# Mutating a minibinder against toxin CcdB

The target is toxin CcdB from Burkholderiales.

Target sequence: MARFDVYANPGKHATTTPYLLNVQSDLLDDLGSCVVIPLRRLSDFPNVKLSAHLTPVFEINGENYLLETPKLGAVPRRVLKHAVASLTHEHAKITAALDFLFHGY

Starting binder sequence: GDDDLDEILRIAAEVFRELLPELREEHRDSGLSYEELALELARRARAYFEENGYPEEAIELATVNPGDIIALANGKMTRAEVLESYRESQ

In silico complex, binder last:
């Protein structure tokens, strides 16, 4: 499991948020949990107000997904099976979104 | 009711606003990621709410999505947006 790998969402909202993005620091890789951010299917939000900085959009397998950066959370590592994609090439946008979330006024 | 949930979010944002600068200072030199800071913030906020006698439902609203509360505290989301987000997760 590498940082910025994408996994299938095992949770009850998988139809609208089919993927989870691993943002767990490699320095904490021995924990029993993994910090993830949901990727929400953009086509299910026809009227969503996009924030390019806070909630960037990425293409995965030909479809667009919204990174719900404020929804970061932990899941047990065992629920993340195989990576289905990698967003490592988008690391700058992902880290910028995290920086923006935590930046005070 | 909705007024109770709104008040909990207002308090949570205030708690996060007080804790966030301290955690950012502690982690500026340590190298911990922002996602790890969010988890630590949620743990400290839980302790605060428990010590002040809030019920588990209020604590869950304030801590289950700490990034939402951080966004609220930093003016990036409104309380209405956070409440809607919480309800979608139920």
């Amino acid at each position: 499991m590498a940082r910025f790998d994408v996994y299938a969402n095992p949770g009850k909202h998988a139809t609208t948020t089919p993927y989870l993005l691993n943002v767990q620091s490699d320095l904490l890789d021995d924990l029993g949990s993994c910090v993830v951010i949901p990727l929400r299917r953009l086509s299910d939000f026809p009227n969503v107000k996009l924030s390019a900085h806070l909630t960037p959009v990425f293409e995965i397998n030909g479809e667009n997904y919204l990174l719900e950066t404020p929804k970061l959370g932990a899941v047990p590592r065992r629920v993340l099976k195989h990576a289905v994609a990698s967003l490592t090439h988008e690391h700058a946008k992902i880290t910028a979104a995290l920086d923006f979330l935590f930046h005070g006024y | 009711g909705d007024d109770d949930l709104d008040e909990i979010l207002r308090i949570a944002a205030e708690v996060f606003r007080e804790l966030l600068p301290e955690l950012r200072e502690e982690h500026r030199d340590s190298g911990l990621s922002y996602e790890e800071l969010a988890l630590e913030l949620a743990r400290r906020a839980r302790a605060y709410f428990e010590e002040n006698g809030y019920p588990e439902e209020a604590i869950e609203l304030a801590t289950v999505n700490p990034g939402d509360i951080i966004a609220l505290a930093n003016g990036k989301m409104t309380r209405a947006e956070v409440l809607e987000s919480y309800r979608e997760s139920q």

Every structure here, and every verdict on whether a mutation strengthens, weakens or preserves binding, is computed rather than measured.

## The second helix and the binder's loops

The first trial puts methionine in place of the binder's Glu35 and valine in place of Leu39, both in helix 2. Predicted affinity is lower than for the reference, meaning the best design so far, which for now remains the starting sequence. Neither version settles into a reliable position on CcdB, so contacts cannot explain the difference.

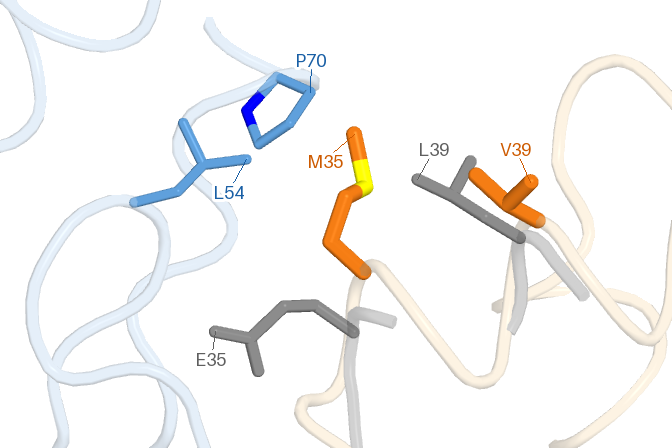
Methionine in place of Glu35 and valine in place of Leu39 near target Leu54 and Pro70, with the old binder overlaid on the new pose (old side chains gray, new ones orange, target residues blue). The close-ups each come from a single predicted structure, whose polar contacts are dashed; a bond that most other predictions lack is treated as absent in the text.

Next come proline in place of Ser33 and tyrosine in place of Asn65, both in binder loops. Predicted affinity is far higher, and this becomes the reference. The binder now docks in a well-defined way, with Pro33 against target Ser25 and Leu28, and Tyr65 against target Lys71. Both rings offer more nonpolar surface than the small polar side chains they replace, which may anchor the complex, though their contributions cannot be separated here.

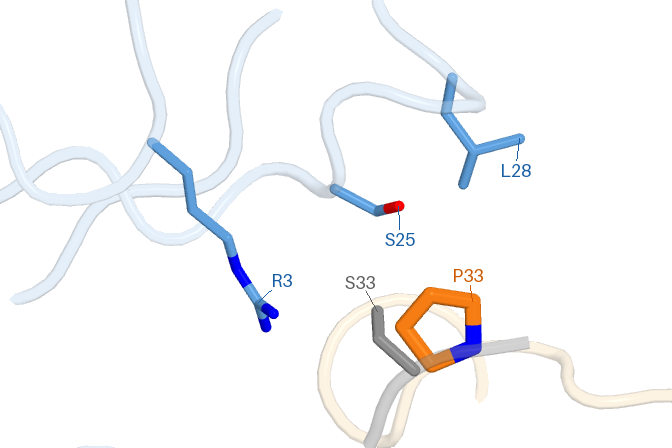
Proline in place of Ser33, with target Arg3, Ser25 and Leu28.

With serine in place of Asp6 in helix 1 and alanine in place of Glu35, predicted affinity is about the same, and the reference stays. Position 6 makes no lasting contact. Glu35 forms a salt bridge with target Arg3 and rests on target Val23 and Val35, whereas alanine keeps only Val35. A salt bridge from binder Glu81 to target Lys49 also goes, so these charge pairs appear dispensable.

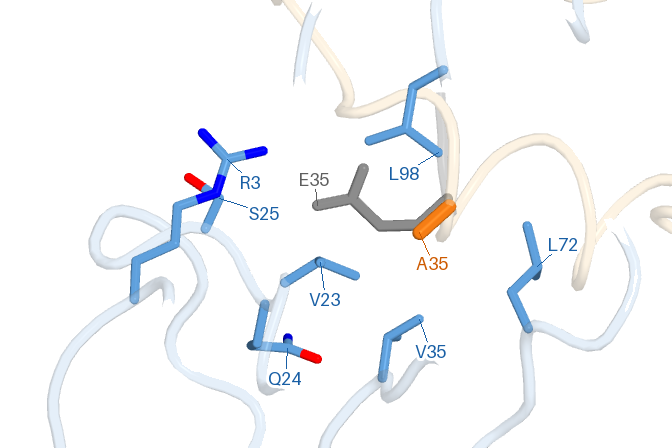
Alanine in place of Glu35, with target Arg3, Val23 and Val35 among its neighbours.

Isoleucine in place of Leu37 in helix 2, together with valine in place of Ala71 in helix 4, gives far lower predicted affinity. In the reference, Leu37 lies against target Phe102 and Ala71 against target Pro70; the variant cannot be placed reliably. Both new side chains branch next to the backbone, a shape that suits helices less well and may crowd these contacts.

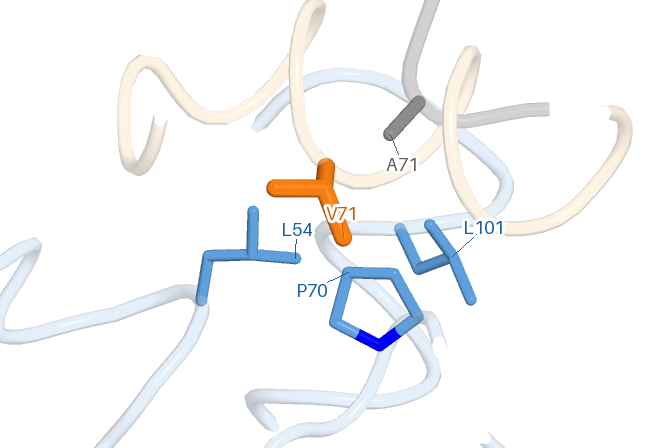
Valine in place of Ala71, overlaid on the reference pose beside target Leu54, Pro70 and Leu101.

The following trial restores asparagine in place of Tyr65 and puts alanine in place of Ser85 in helix 5. Predicted affinity is much lower, and the docking becomes uncertain. Both old residues hold target Lys71, tyrosine by packing and serine by hydrogen bonds. A weakened grip on that lysine is a plausible cause, but either mutation could be responsible.

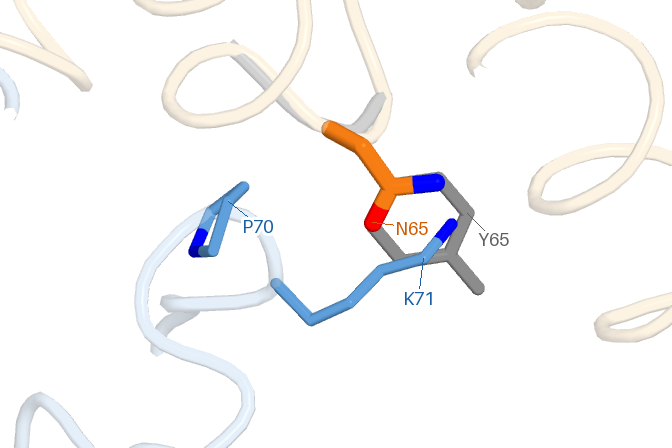
Asparagine in place of Tyr65, overlaid on the reference pose beside target Pro70 and Lys71.

## Around target Phe102 and Lys71

Asparagine in place of Glu36 in helix 2 and phenylalanine in place of Gly67 in helix 4 send predicted affinity far lower, leaving no trustworthy complex. Glu36 had hydrogen-bonded to target Gln24 and leaned on target Leu28, while Gly67 just grazed target Pro70 and Leu101. Where even glycine reaches the target, there may be no room for an aromatic ring.

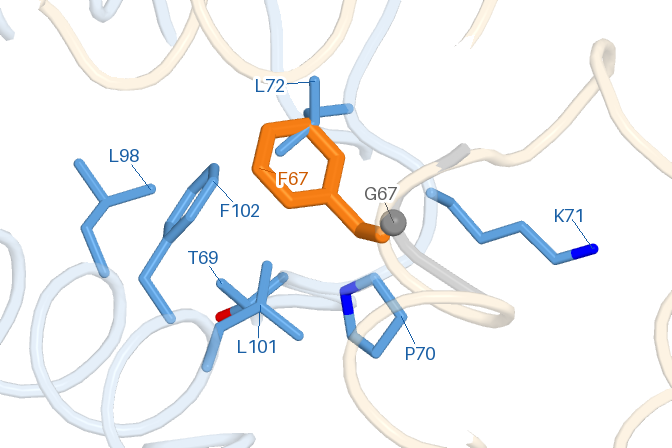
Phenylalanine in place of Gly67, overlaid on the reference pose near target Pro70, Leu101 and Phe102.

Proline in place of Arg24, in helix 1, is tried alone. Predicted affinity is far lower, with no dependable docking. The arginine donates a hydrogen bond to the backbone of target Phe102 and lies along target His103. Proline cannot supply that bond and also tends to break helices, so the damage may involve the binder's fold as well as its contacts.

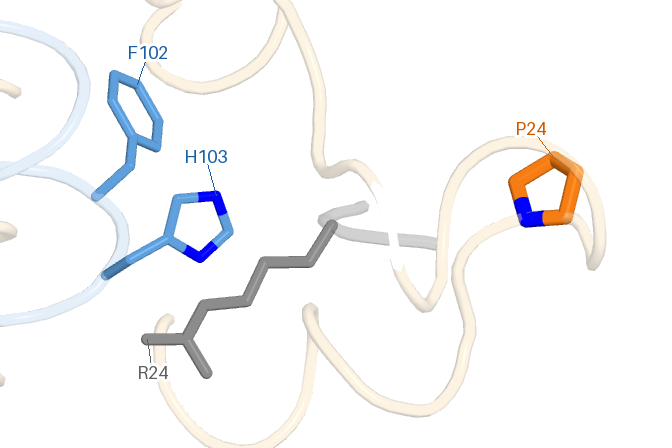
Proline in place of Arg24, overlaid on the reference pose beside target Phe102 and His103.

Threonine in place of Ala38 in helix 2, with glutamine in place of Ser89 in helix 5, lowers predicted affinity. Alanine fits against target Leu72 and Phe102, but threonine keeps only Leu72. Glutamine loses serine's hydrogen bond to target Lys71 and merely brushes that residue, Lys12 and His13. The backbone of binder Ser85 also releases the lysine. The larger side chains seem to fit less closely.

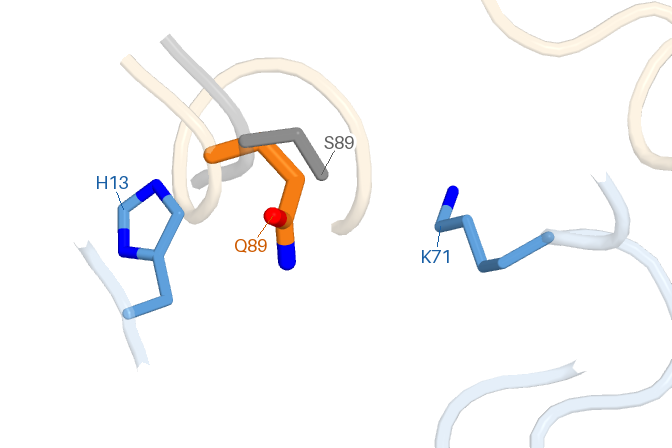
Glutamine in place of Ser89, with target His13 and Lys71.

Leucine in place of Asp68, in helix 4, is tried alone. Predicted affinity is higher, and the mutation joins the reference. Leucine preserves the bond between its backbone and that of target Pro70, still touches target Lys71, and trades the salt bridge with that lysine for packing against Pro70. Elsewhere, binder Ala38, Glu81 and Ser85 lose interactions with target Phe102, Lys49 and Lys71, respectively. Covering the nonpolar proline ring apparently outweighs all of this.

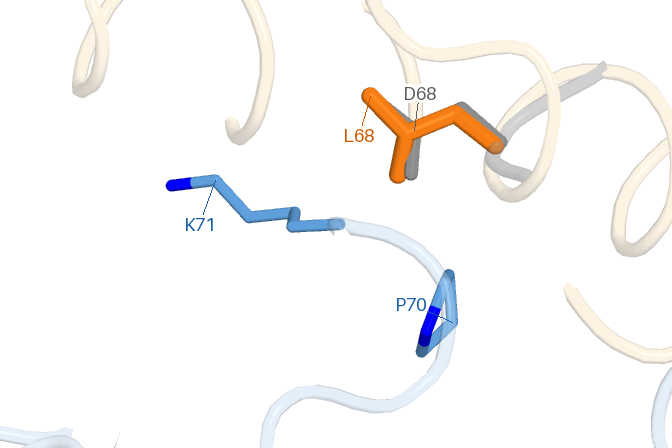
Leucine in place of Asp68, with target Pro70 and Lys71.

With valine in place of Leu68, predicted affinity is lower, so leucine stays. Valine retains the backbone bond and packing at target Pro70 but no longer reaches target Lys71. Other contacts shift in both directions: for instance, binder Ala38 takes over from Leu37 against target Phe102, and binder Ser89 loses its bond to the lysine. Length and shape evidently matter here along with hydrophobicity.

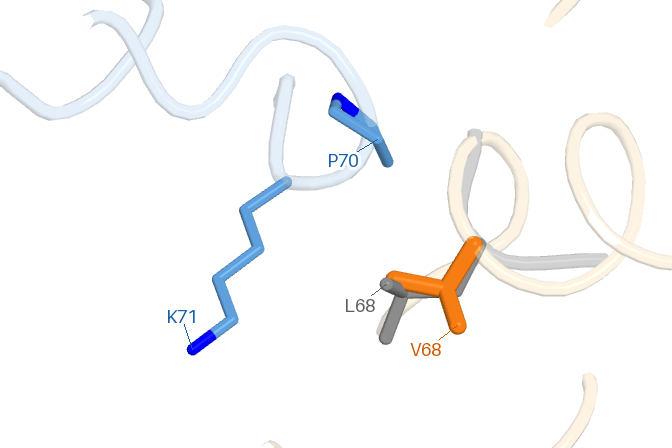
Valine in place of Leu68, with target Pro70 and Lys71.

The next trial combines methionine in place of Glu36 with, in helix 4, tyrosine in place of Ile70 and methionine in place of Asn74. Predicted affinity comes out lower. Met36 exchanges a hydrogen bond to target Gln24 for contact with target Leu28. Tyr70 still covers target Leu101 and Phe102 and bonds to the latter's backbone, while binder Arg24 loses its own bond there. Asn74's amide had bonded to the backbone of both residues, but methionine only skims target Gly104. Losing that amide is a likely cost, though it is not tested separately.

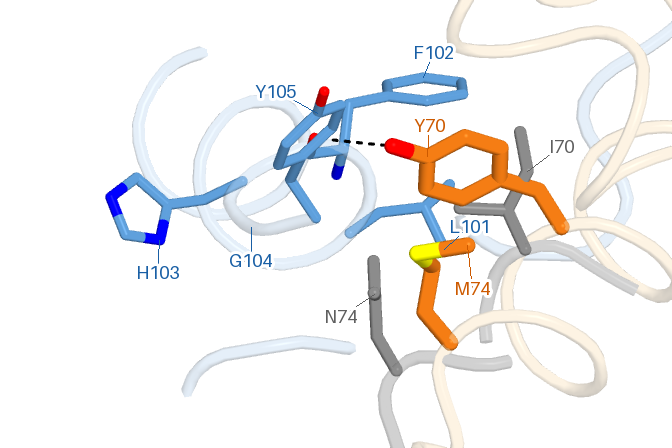
Tyrosine in place of Ile70 and methionine in place of Asn74, with target Leu101 through Tyr105.

## The fifth helix and target Arg40

Lysine in place of Leu32, in a loop, and glycine in place of Glu88, in helix 5, leave predicted affinity essentially unchanged, and neither is kept. Position 32 has no stable contact either way. Glycine gives up a salt bridge to target Arg40 for a faint touch on target His13, and binder Glu36 ends up near the similarly charged target Asp26. The bridge seems to contribute little, as is common when water competes for charges.

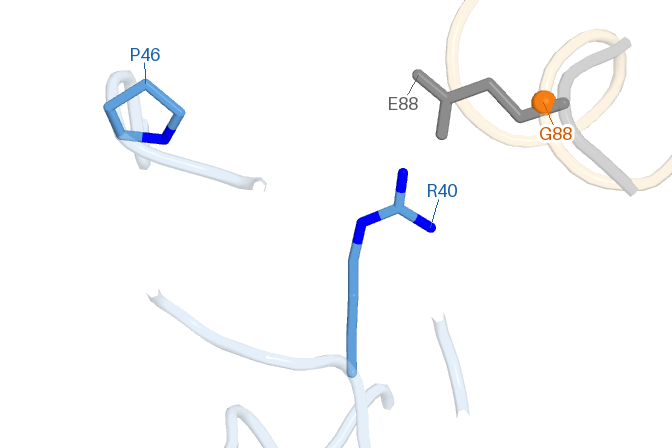
Glycine in place of Glu88, with target Arg40 and Pro46.

When helix 5 carries phenylalanine in place of Glu81 and tryptophan in place of Glu88, predicted affinity is far lower. Phe81 meets target Val48, where glutamate had only grazed target Leu50, and Trp88 replaces the salt bridge to target Arg40 with a glancing contact. Since glycine could do without that bridge, the bulky rings may be disturbing the wider fit. Although some contacts form elsewhere, binder Asn74 and Lys76 lose hydrogen bonds to the target backbone at Phe102 and His103.

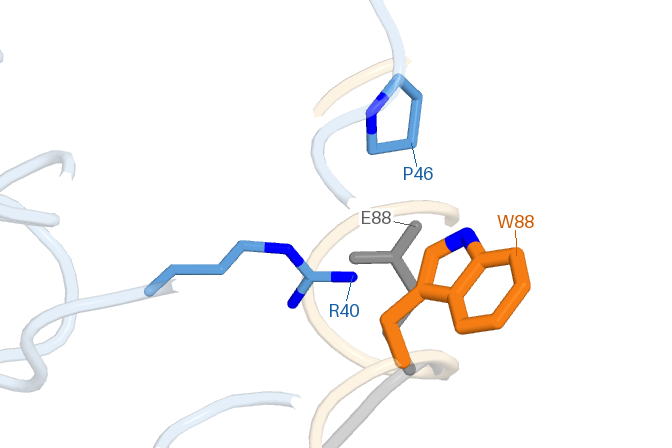
Tryptophan in place of Glu88, with target Arg40 and Pro46.

## The second helix and its surroundings

Serine in place of Tyr34, tyrosine in place of Ala38 and valine in place of Gly67 together make predicted affinity much lower. Tyr34, in helix 2, spreads over target Leu98, Asp99 and Phe102 and hydrogen-bonds to target His103. Ala38 lightly meets target Leu72 and Phe102, as Gly67 does target Pro70 and Leu101. The variant has no convincing placement, perhaps because it removes a well-seated ring while adding bulk in tight spaces.

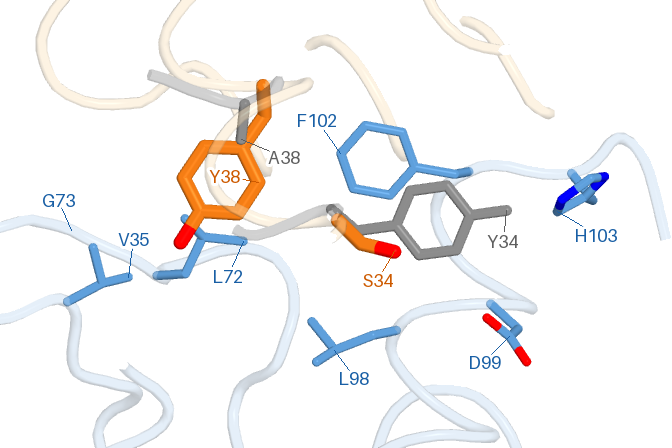
Serine in place of Tyr34 and tyrosine in place of Ala38, overlaid on the reference pose near target Leu72, Leu98, Asp99 and Phe102.

Alanine in place of Glu35 returns, now with arginine in place of Asn52 in helix 2 and alanine in place of Ser85. Predicted affinity is higher, and all three enter the reference. Ala35 keeps target Val35 but gives up target Arg3, Val23 and Ser25, and binder Glu36 loses its bond to target Gln24. Position 52 makes no persistent contact, and position 85 only brushes target Lys71 before and after. The contacts do not explain the gain, though all three new residues favor helices and may steady the fold. Tolerance of Ala85 also suggests that losing Tyr65 drove the earlier drop.

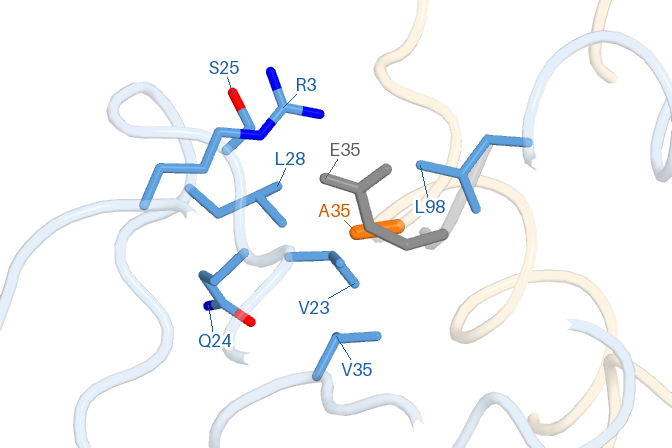
Alanine in place of Glu35, with target Arg3, Val23, Ser25 and Val35.

Valine in place of Arg24 and tyrosine in place of Leu39 yield lower predicted affinity. Valine's side chain cannot bond to the backbone of target Phe102 and scarcely reaches that residue or His103. Tyr39 lies against target Ala74, whereas leucine covered target Val35. Either loss could matter, although the result agrees with the proline trial in favoring arginine at 24.

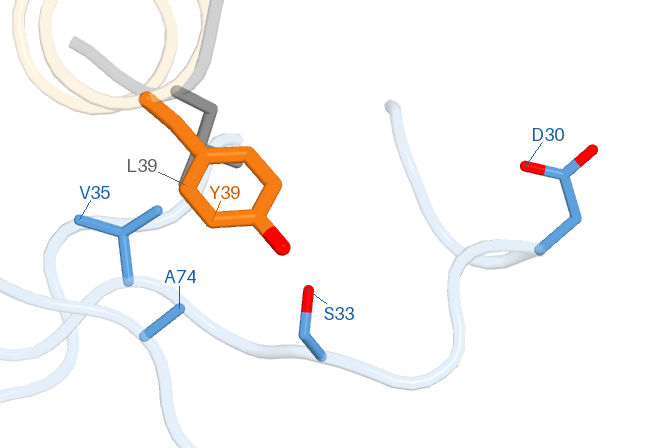
Tyrosine in place of Leu39, with target Asp30, Ser33, Val35 and Ala74.

Methionine in place of Leu32 makes no appreciable difference to predicted affinity, and the reference keeps leucine. Neither side chain engages CcdB consistently. Like the earlier lysine, this points to a tolerant loop position.

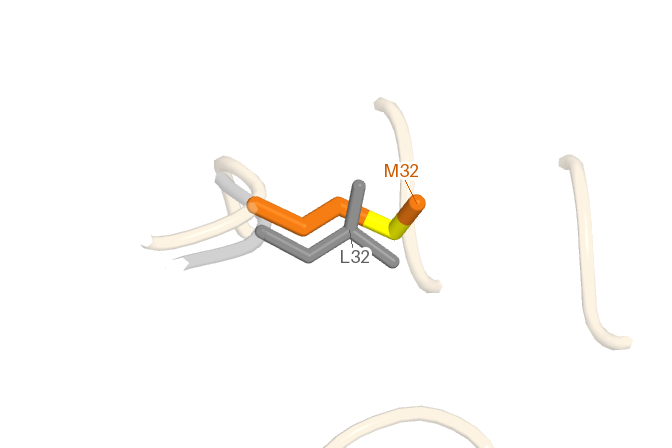
Methionine in place of Leu32, with no target residue near enough to draw.

With glutamate in place of Asp3 and alanine in place of Pro21, both in helix 1, predicted affinity is higher, and both are carried forward. Neither position has a steady contact before or after, so the interface offers no direct explanation. Glutamate and alanine are better helix formers than aspartate and proline, and a more regular helix might position binder Arg24 better.

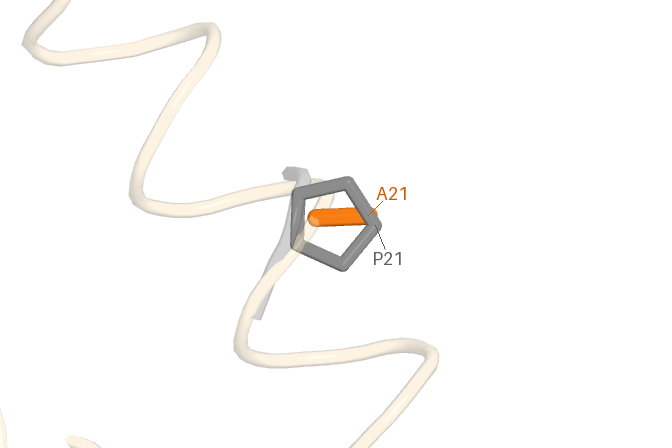
Alanine in place of Pro21, with no target residue near enough to draw.

Methionine in place of Tyr34, leucine in place of Ala71 and glutamate in place of Ala85 result in far lower predicted affinity. Met34 still touches target Asp99 and Phe102 but loses target Leu98 and the hydrogen bond that tyrosine now makes to Asp99. Leu71 extends from target Pro70 to Leu54 and Leu101, and Glu85 gains a salt bridge with target Lys71. Yet binder Arg24 and Asn74 lose bonds to the target backbone, and binder Lys76 leaves target Phe100. The added contacts, including some along helix 2, seem not to repay these losses.

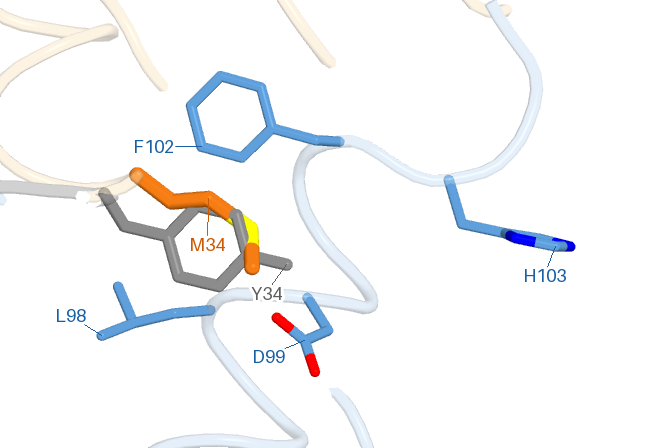
Methionine in place of Tyr34, with target Leu98, Asp99, Phe102 and His103.

## The whole interface

The best design carries Glu3, Ala21, Pro33, Ala35, Arg52, Tyr65, Leu68 and Ala85. Its predicted affinity is far higher than that of the start, and its interface is modelled with confidence.

Final binder sequence: GDEDLDEILRIAAEVFRELLAELREEHRDSGLPYAELALELARRARAYFEERGYPEEAIELATVYPGLIIALANGKMTRAEVLEAYRESQ

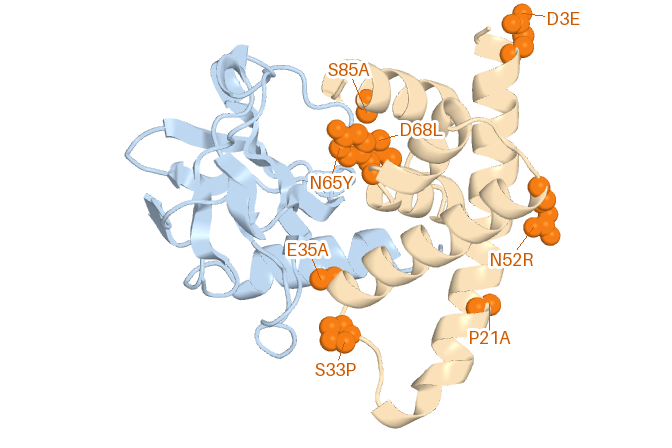
The final complex, with CcdB pale blue, the binder pale orange and side chains that differ from the start as orange spheres.

The predictions favor a binder that grips the C-terminal end of CcdB with both nonpolar packing and hydrogen bonds. An aromatic Tyr34 and aliphatic Leu37 and Ile70 surround target Phe102, while the donors Arg24 and Asn74 bond to the target backbone there and Lys76 lies on target Phe100 and Tyr105. At target Pro70 and Lys71, the preference is for a ring at binder position 65, leucine over aspartate or valine at 68, and a small hydrogen-bonding serine at 89. Binder Pro33, Ala35 and Leu39 supply nonpolar surface around target Ser25 and Val35.

Many of these preferences rest on combined mutations and so remain inferences. With that caution, the predictions favor small side chains at binder positions 38, 67 and 71, and helix-forming residues even away from the interface. They disfavor proline within helix 1, paired aromatics at 81 and 88, and sacrificing hydrogen bonds to the target backbone for extra bulk or a salt bridge.